# Side-chain changes in a minibinder for a Bacillota 8-oxo-dGTP diphosphatase

Target, 8-oxo-dGTP diphosphatase from Bacillota: MRMPLPVMAAIIQQGDQVLLCQRKEGALAGKWEFPGGKIENGETPEECLVREIQEELGITIQVGDIFQAVHSHYEHGDFLIIGYLARHVSGEITLRVHSACAWVDCRQLDNYDLADANIPIARSLKEKCNSTRTGVGSDGGTN

Starting minibinder: SELARLFADIYIKVFQSLKNGDKDYDIFEEELKDLKKEIKNAKFKDKYSKEFKEAMLEAIDLFLEEIKKRKQ

The two are predicted to dock like this:
Amino acid sequence: MRMPLPVMAAIIQQGDQVLLCQRKEGALAGKWEFPGGKIENGETPEECLVREIQEELGITIQVGDIFQAVHSHYEHGDFLIIGYLARHVSGEITLRVHSACAWVDCRQLDNYDLADANIPIARSLKEKCNSTRTGVGSDGGTN
Amino acid sequence: SELARLFADIYIKVFQSLKNGDKDYDIFEEELKDLKKEIKNAKFKDKYSKEFKEAMLEAIDLFLEEIKKRKQ
């Protein structure tokens, strides 16, 4: 039995929205995910995510703290998905490996057909997003 | 959190060391066992933090099983 392979995922935030990307190919084609990838030799997790997001989406992110880890079991081995909060800094999204991307409100992530390993991350984001809205709107926001 | 950062740092370091052919199995075991103890003793406040804790502990246990196999 092999130890779980670590895979870094970026939870790229813009306000209450996070970026989901739709897989184009492979066993999970059509599923939505938080984008990322595997660490290359000598990289920190943060360096990996900056590189992967630049390669895949053409944008610059700033990587923050770890948000969640999810252990996933597959036929040929186990994966440990490590999700990092991140901010979009600059650039326009260019789809280089994904079929689609969407900025999704943190409360609506369960409307997307997520790859299984990303479901616990999305649930945690929804719960955090709901709890941070306590007391908001006492002034009656417009627009 | 600091504990989650420590987990990722140690897990990834040991993973890459084994992938690169490093055979310091006793050191790796000690590091992972110490990490497991810290995670077990840490207080997790909500349901999703408990899922995080469970994922970390399970990944460490599978890693320790693999190291034991390699030592044989």
């Amino acid at each position: 039995m092999r130890m779980p392979l670590p895979v870094m995922a970026a939870i790229i935030q813009q306000g209450d929205q996070v970026l989901l990307c739709q897989r184009k190919e492979g066993a999970l084609a059509g599923k939505w995910e938080f984008p990322g990838g595997k660490i290359e030799n000598g990289e920190t997790p943060e360096e990996c995510l900056v590189r992967e997001i630049q390669e895949e989406l053409g944008i610059t992110i700033q990587v923050g703290d770890i948000f969640q880890a999810v252990h996933s079991h597959y036929e040929h081995g186990d994966f440990l998905i490590i999700g990092y909060l991140a901010r979009h800094v600059s650039g326009e999204i260019t789809l280089r490996v994904h079929s689609a991307c969407a900025w999704v409100d943190c409360r609506q992530l369960d409307n997307y057909d997520l790859a299984d390993a990303n479901i616990p991350i999305a649930r945690s984001l929804k719960e955090k997003c709901n709890s941070t809205r306590t007391g908001v709107g006492s002034d009656g926001g417009t627009n | 959190s600091e504990l989650a950062r420590l987990f990722a740092d140690i897990y990834i370091k040991v993973f890459q060391s084994l992938k690169n052919g490093d055979k310091d199995y006793d050191i790796f075991e000690e590091e992972l066992k110490d990490l497991k103890k810290e995670i077990k003793n840490a207080k997790f406040k909500d349901k999703y933090s408990k899922e995080f804790k469970e994922a970390m502990l399970e990944a460490i246990d599978l890693f320790l099983e693999e190291i034991k196999k390699r030592k044989q």

All structures were computed, and the binding outcomes rest on those models rather than on measurement.

1. The first mutant was S1I/A4L. Binder Ser1 had made a backbone hydrogen bond to target Asp65, and binder Ala4 had rested against target Ile66. Relative to the starting parent, the pair lowered predicted affinity. Leu4 reached target Gln68 as well, but Ile1 found no lasting partner and binder Phe52 left target Phe67, perhaps through crowding. Neither change was kept.

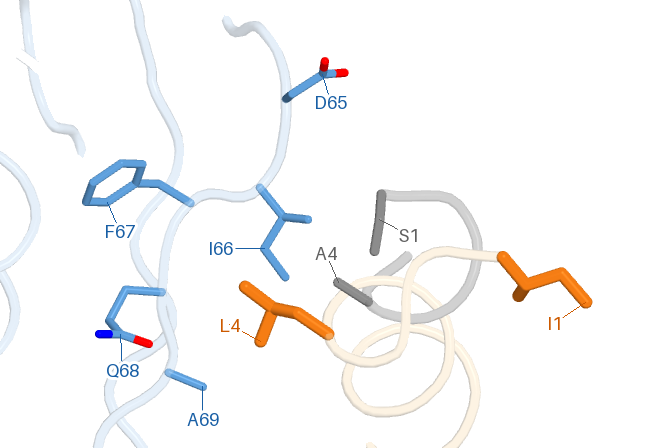
S1I/A4L near target Asp65 and Ile66, with old side chains gray, new ones orange and target residues blue. Dashes in these pictures mark polar contacts in a single prediction; the text follows the consensus of the predictions, so the two can differ.

2. In A55V/K69E, binder Ala55 had only grazed target Ala69, Val70, His71 and Leu80, and binder Lys69 had brushed target Met1. The changes appeared favorable to modelled binding and defined the new parent. Val55 settled against the target's Ala69 and Val70 strand, while Glu69 formed a salt bridge with target Arg2. Better filling and complementary charge may both have contributed.

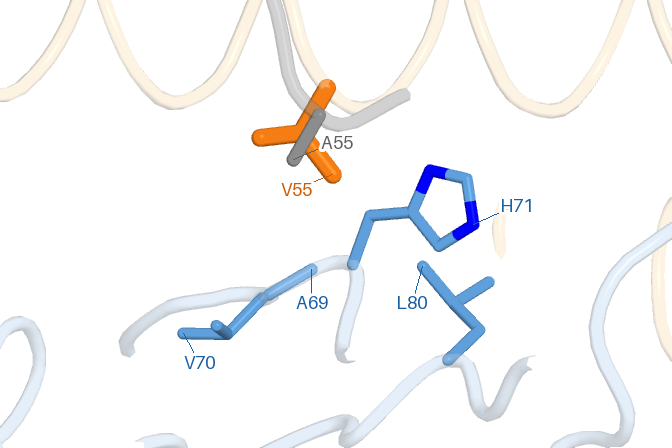
A55V beside target Ala69, Val70, His71 and Leu80.

3. L62Y/E69H replaced a binder leucine lying against target Met3 and Pro4, and the glutamate paired with target Arg2. There was reason to expect weaker binding, and the parent stood. Tyr62 exchanged Met3 for target His71, while His69 held no stable contact. Losing the salt bridge was a plausible cause, since histidine lacks the negative charge that attracts arginine.

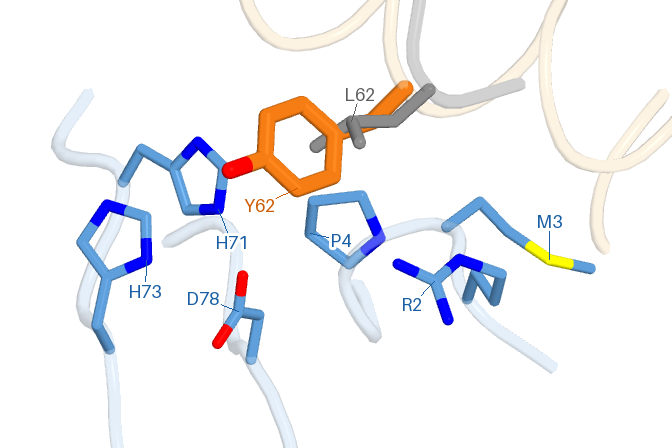
L62Y among target Met3, Pro4 and His71.

4. A4E/E66L altered binder Ala4, next to target Ile66, and binder Glu66, which had contacted target Met1 and Met3 and hydrogen-bonded to the Arg2 backbone. The pair greatly worsened predicted binding and was discarded. Leu66 retained only Met3, and Glu4 scarcely reached Ile66. The mutant probably suffered from losing a polar anchor, placing charge beside a hydrophobic residue, or both.

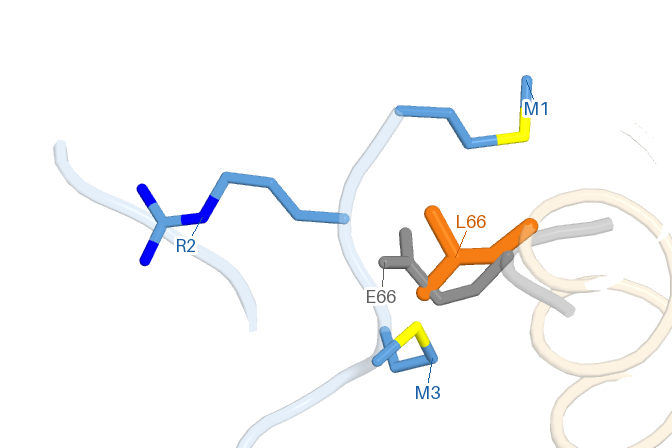
E66L beside target Met1, Arg2 and Met3.

5. In Y48E/F63Y/E65R, binder Tyr48 had touched target Ser124, Phe63 had touched target Met3, and Glu65 had paired with target Arg2. Together the changes sharply reduced modelled binding, and none was kept. Tyr63 still met Met3, but Arg65 gave up the salt bridge for contact with target Met1. Glu48 lay close to target Glu127, suggesting repulsion between like charges.

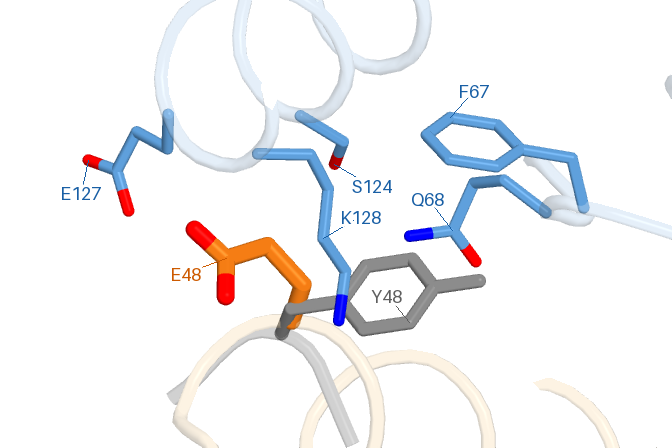
Y48E near target Ser124, Glu127 and Lys128.

6. Q16Y/R70I changed two peripheral binder residues: Gln16 had skimmed the target loop from Ile39 to Asn41, and Arg70 had skimmed target Met1. The target was predicted to find this an essentially unchanged partner, so the parent remained. Tyr16 lay along the loop and hydrogen-bonded to the Ile39 backbone, while Ile70 made no lasting contact. Losses elsewhere, including binder Glu66's hydrogen bond, may have offset the gain.

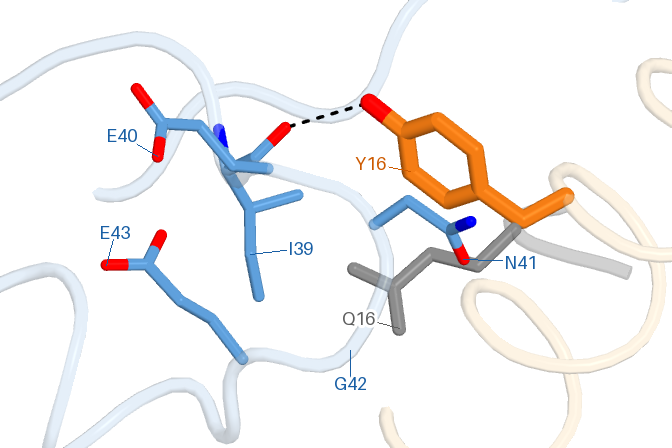
Q16Y beside target Ile39, Glu40 and Asn41.

7. In F7N/A8Q/V55A, binder Phe7 had rested on target Leu80, Ala8 had grazed target Ile66 and Tyr84, and Val55 had met target Ala69 and Val70. Against the parent, computed affinity fell, and the mutant was dropped. Gln8 gained contacts, including a hydrogen bond to Tyr84, but Asn7 lost Leu80 and Ala55 offered its partners a smaller side chain. Reduced hydrophobic burial probably outweighed the new bond.

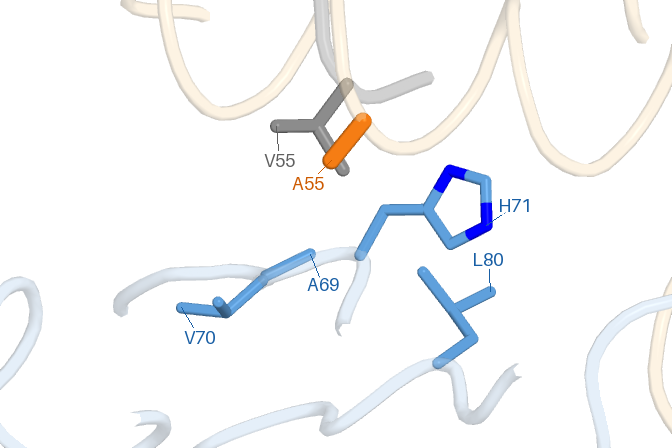
V55A beside target Ala69 and Val70.

8. S1T/A59L changed binder Ser1, hydrogen-bonded through its backbone to target Asp65, and binder Ala59, seated against target Leu80. The pair seemed highly unfavorable in the model and was rejected. Thr1 lost the bond. Leu59 additionally reached target Pro4, but binder Tyr11 lost its packing there and Val55 left target Ala69, suggesting that leucine overfilled a tight space.

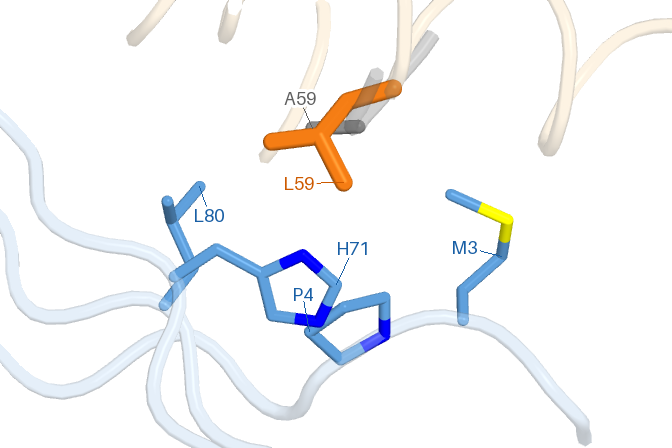
A59L near target Pro4 and Leu80.

9. In L18I/E51D/E66L, binder Leu18 and Glu51 had lightly touched target Met3 and Gln68, respectively, while Glu66 had held the target's first three residues. Weaker binding was expected, and the parent was retained. Ile18 met Met3 more fully and Asp51 stayed marginal, but Leu66 again lost Met1 and the Arg2 backbone bond. This recurrence implicated position 66, although it was never changed alone.

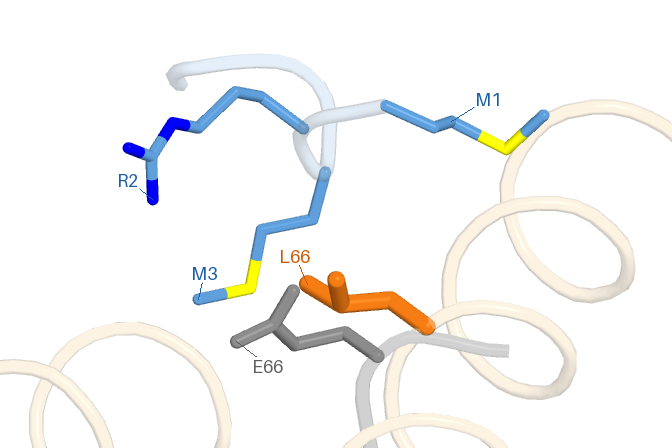
E66L near target Met1, Arg2 and Met3.

10. A4I/I12T/L62Y changed binder Ala4, against target Ile66; Ile12, against target Pro6, Met8, Ile39 and Pro45; and Leu62, against target Met3 and Pro4. The combination left predicted binding about level and was not adopted. Ile4 kept its partner, Thr12 lost only Pro45, and Tyr62 added target Arg2 and His71. Tolerance of tyrosine here pointed toward E69H as the liability in mutant 3.

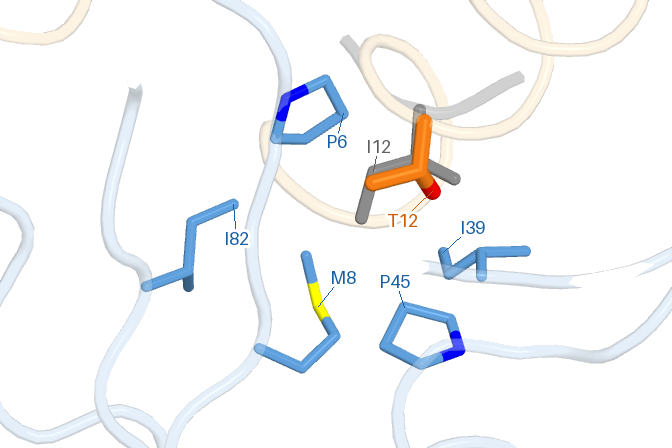
I12T among target Pro6, Met8, Ile39 and Pro45.

11. In R5Q/L18Y, binder Arg5 had formed salt bridges with target Glu46 and Asp65 and a hydrogen bond to the target Gly64 backbone, while Leu18 had grazed target Met3. The changes did not appreciably alter modelled binding, and the parent stayed. Gln5 lost all three bonds, whereas Tyr18 lay against target Met1 and Met3. Either the bridges were worth little or the added packing compensated.

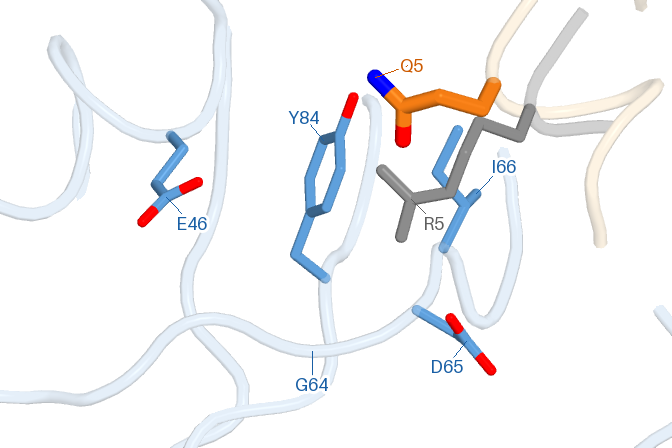
R5Q near target Glu46, Gly64 and Asp65.

12. Y48V/F63I replaced two binder aromatics, Tyr48 at target Ser124 and Phe63 at target Met3. The target was predicted to find this a tighter partner, and it became the parent. Ile63 kept Met3. Val48 contacted target Phe67, Ser124 and Lys128 and made a backbone hydrogen bond to target Gln68, while binder Asp46 paired with Lys128. The compact valine may have allowed closer seating.

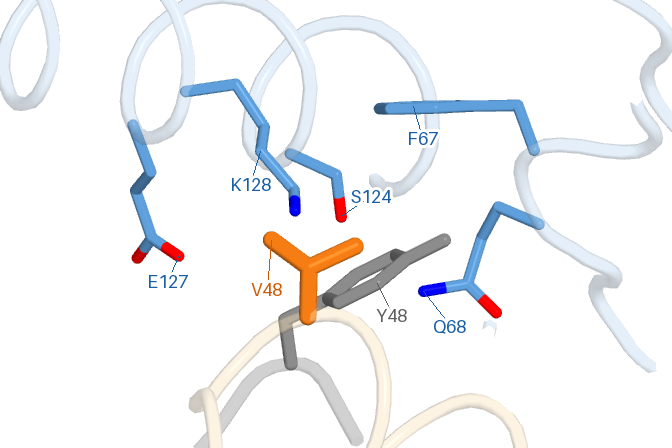
Y48V among target Phe67, Gln68, Ser124 and Lys128.

13. In A4V/F52H, binder Ala4 had lightly touched target Ile66 and Asn143, while Phe52 had covered target Ile66 through Ala69, and Asn143. Predicted affinity dropped below the parent's, and neither change was kept. Val4 met Ile66, but His52 retained only Gln68 and Ala69, hydrogen-bonding to the latter's backbone. Binder Asp46 and Val48 also lost their polar bonds. A polar ring probably suited this largely hydrophobic patch poorly.

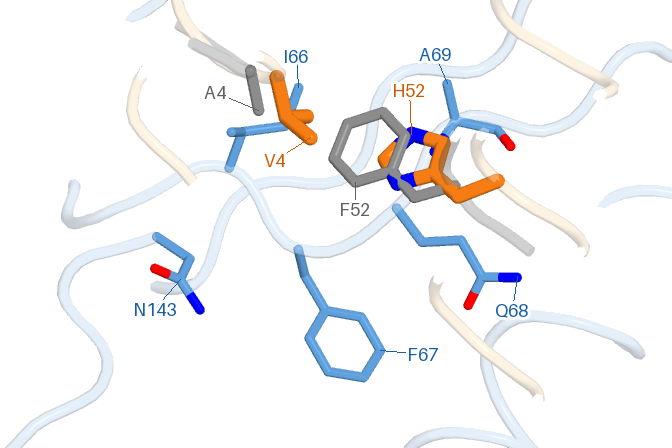
A4V/F52H beside the target stretch from Ile66 to Ala69.

14. In I12T/Q16L/F52L, binder Ile12 had contacted target Pro6, Met8 and Ile39, Gln16 had hydrogen-bonded to the Ile39 backbone, and Phe52 had covered the same patch as before. The trio appeared favorable to computed binding and was carried forward. Thr12 kept Pro6 and Ile39, Leu16 leaned on Ile39, and Leu52 retained target Ile66, Gln68 and Ala69, adding a backbone bond to Gln68. Binder Asn20 and Glu51 gained hydrogen bonds to target Asn41 and Gln68, respectively. The fit may have improved, but no single change could be credited.

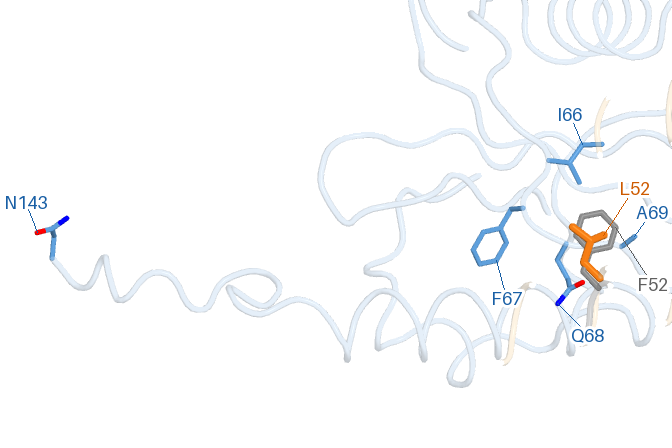
F52L beside target Ile66, Gln68 and Ala69.

15. T12Y/V48L enlarged binder Thr12, against target Pro6 and Ile39, and Val48, against target Phe67, Ser124 and Lys128. There was reason to expect weaker binding, so the parent was kept. Tyr12 traded Pro6 for target Met8 and Pro45. Leu48 touched only Phe67 and Gln68, and binder Asp46 and Lys47 lost target Lys128 and Glu127, respectively. The extra bulk may have pushed the binder off this target helix.

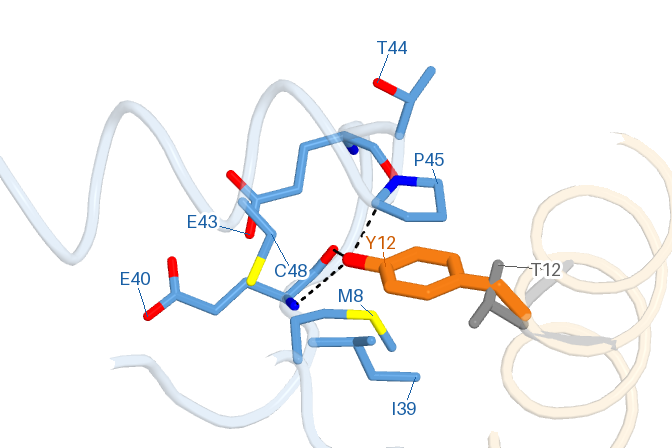
T12Y near target Met8, Ile39 and Pro45.

16. D46T/E65A removed two binder acids: Asp46 had paired with target Lys128, and Glu65 had lain against target Arg2. The pair left predicted binding much as it was, and the parent stood. Neither replacement held a stable contact, suggesting that these interactions were dispensable.

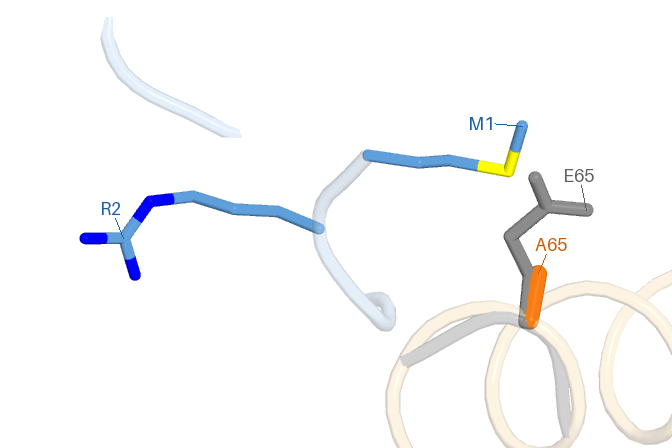
E65A near target Met1 and Arg2.

The best design was mutant 14, which carried I12T/Q16L/Y48V/F52L/A55V/F63I/K69E and was predicted to bind far better than the starting minibinder, with a confidently modelled interface.

Final sequence: SELARLFADIYTKVFLSLKNGDKDYDIFEEELKDLKKEIKNAKFKDKVSKELKEVMLEAIDLILEEIKERKQ

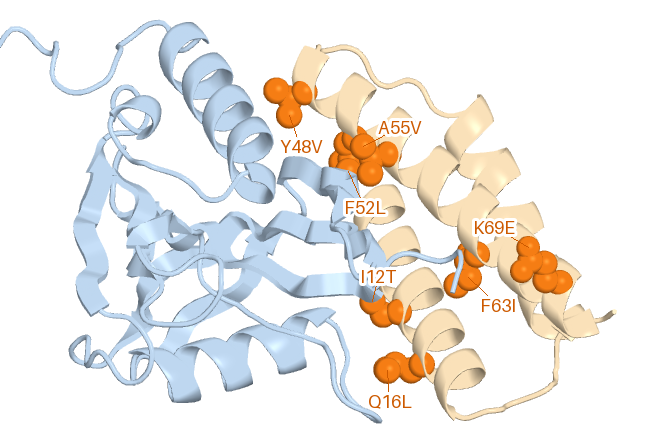
The final complex, with the target pale blue, the binder pale orange and side chains differing from the start as orange spheres.

Although every change was tested in combination, the predictions favored a largely hydrophobic interface with modestly sized side chains at close contacts. Binder Val48, Leu52 and Val55 covered the target stretch from Ile66 to Val70, and Phe7 and a small Ala59 met target Leu80. Binder Tyr11, Phe15, Leu62 and Ile63, never stripped of their bulk, gathered around target Met3 through Pro6, while Thr12 and Leu16 met target Ile39. Glutamates were favored at binder positions 66 and 69, for the backbone and charge of target Arg2, whereas the charges at 5, 46 and 65 seemed less important. The predictions argued against acids at binder positions 4 and 48, polar replacements at 7 and 52, tyrosine at 12, and leucine at 48, 59 or 66.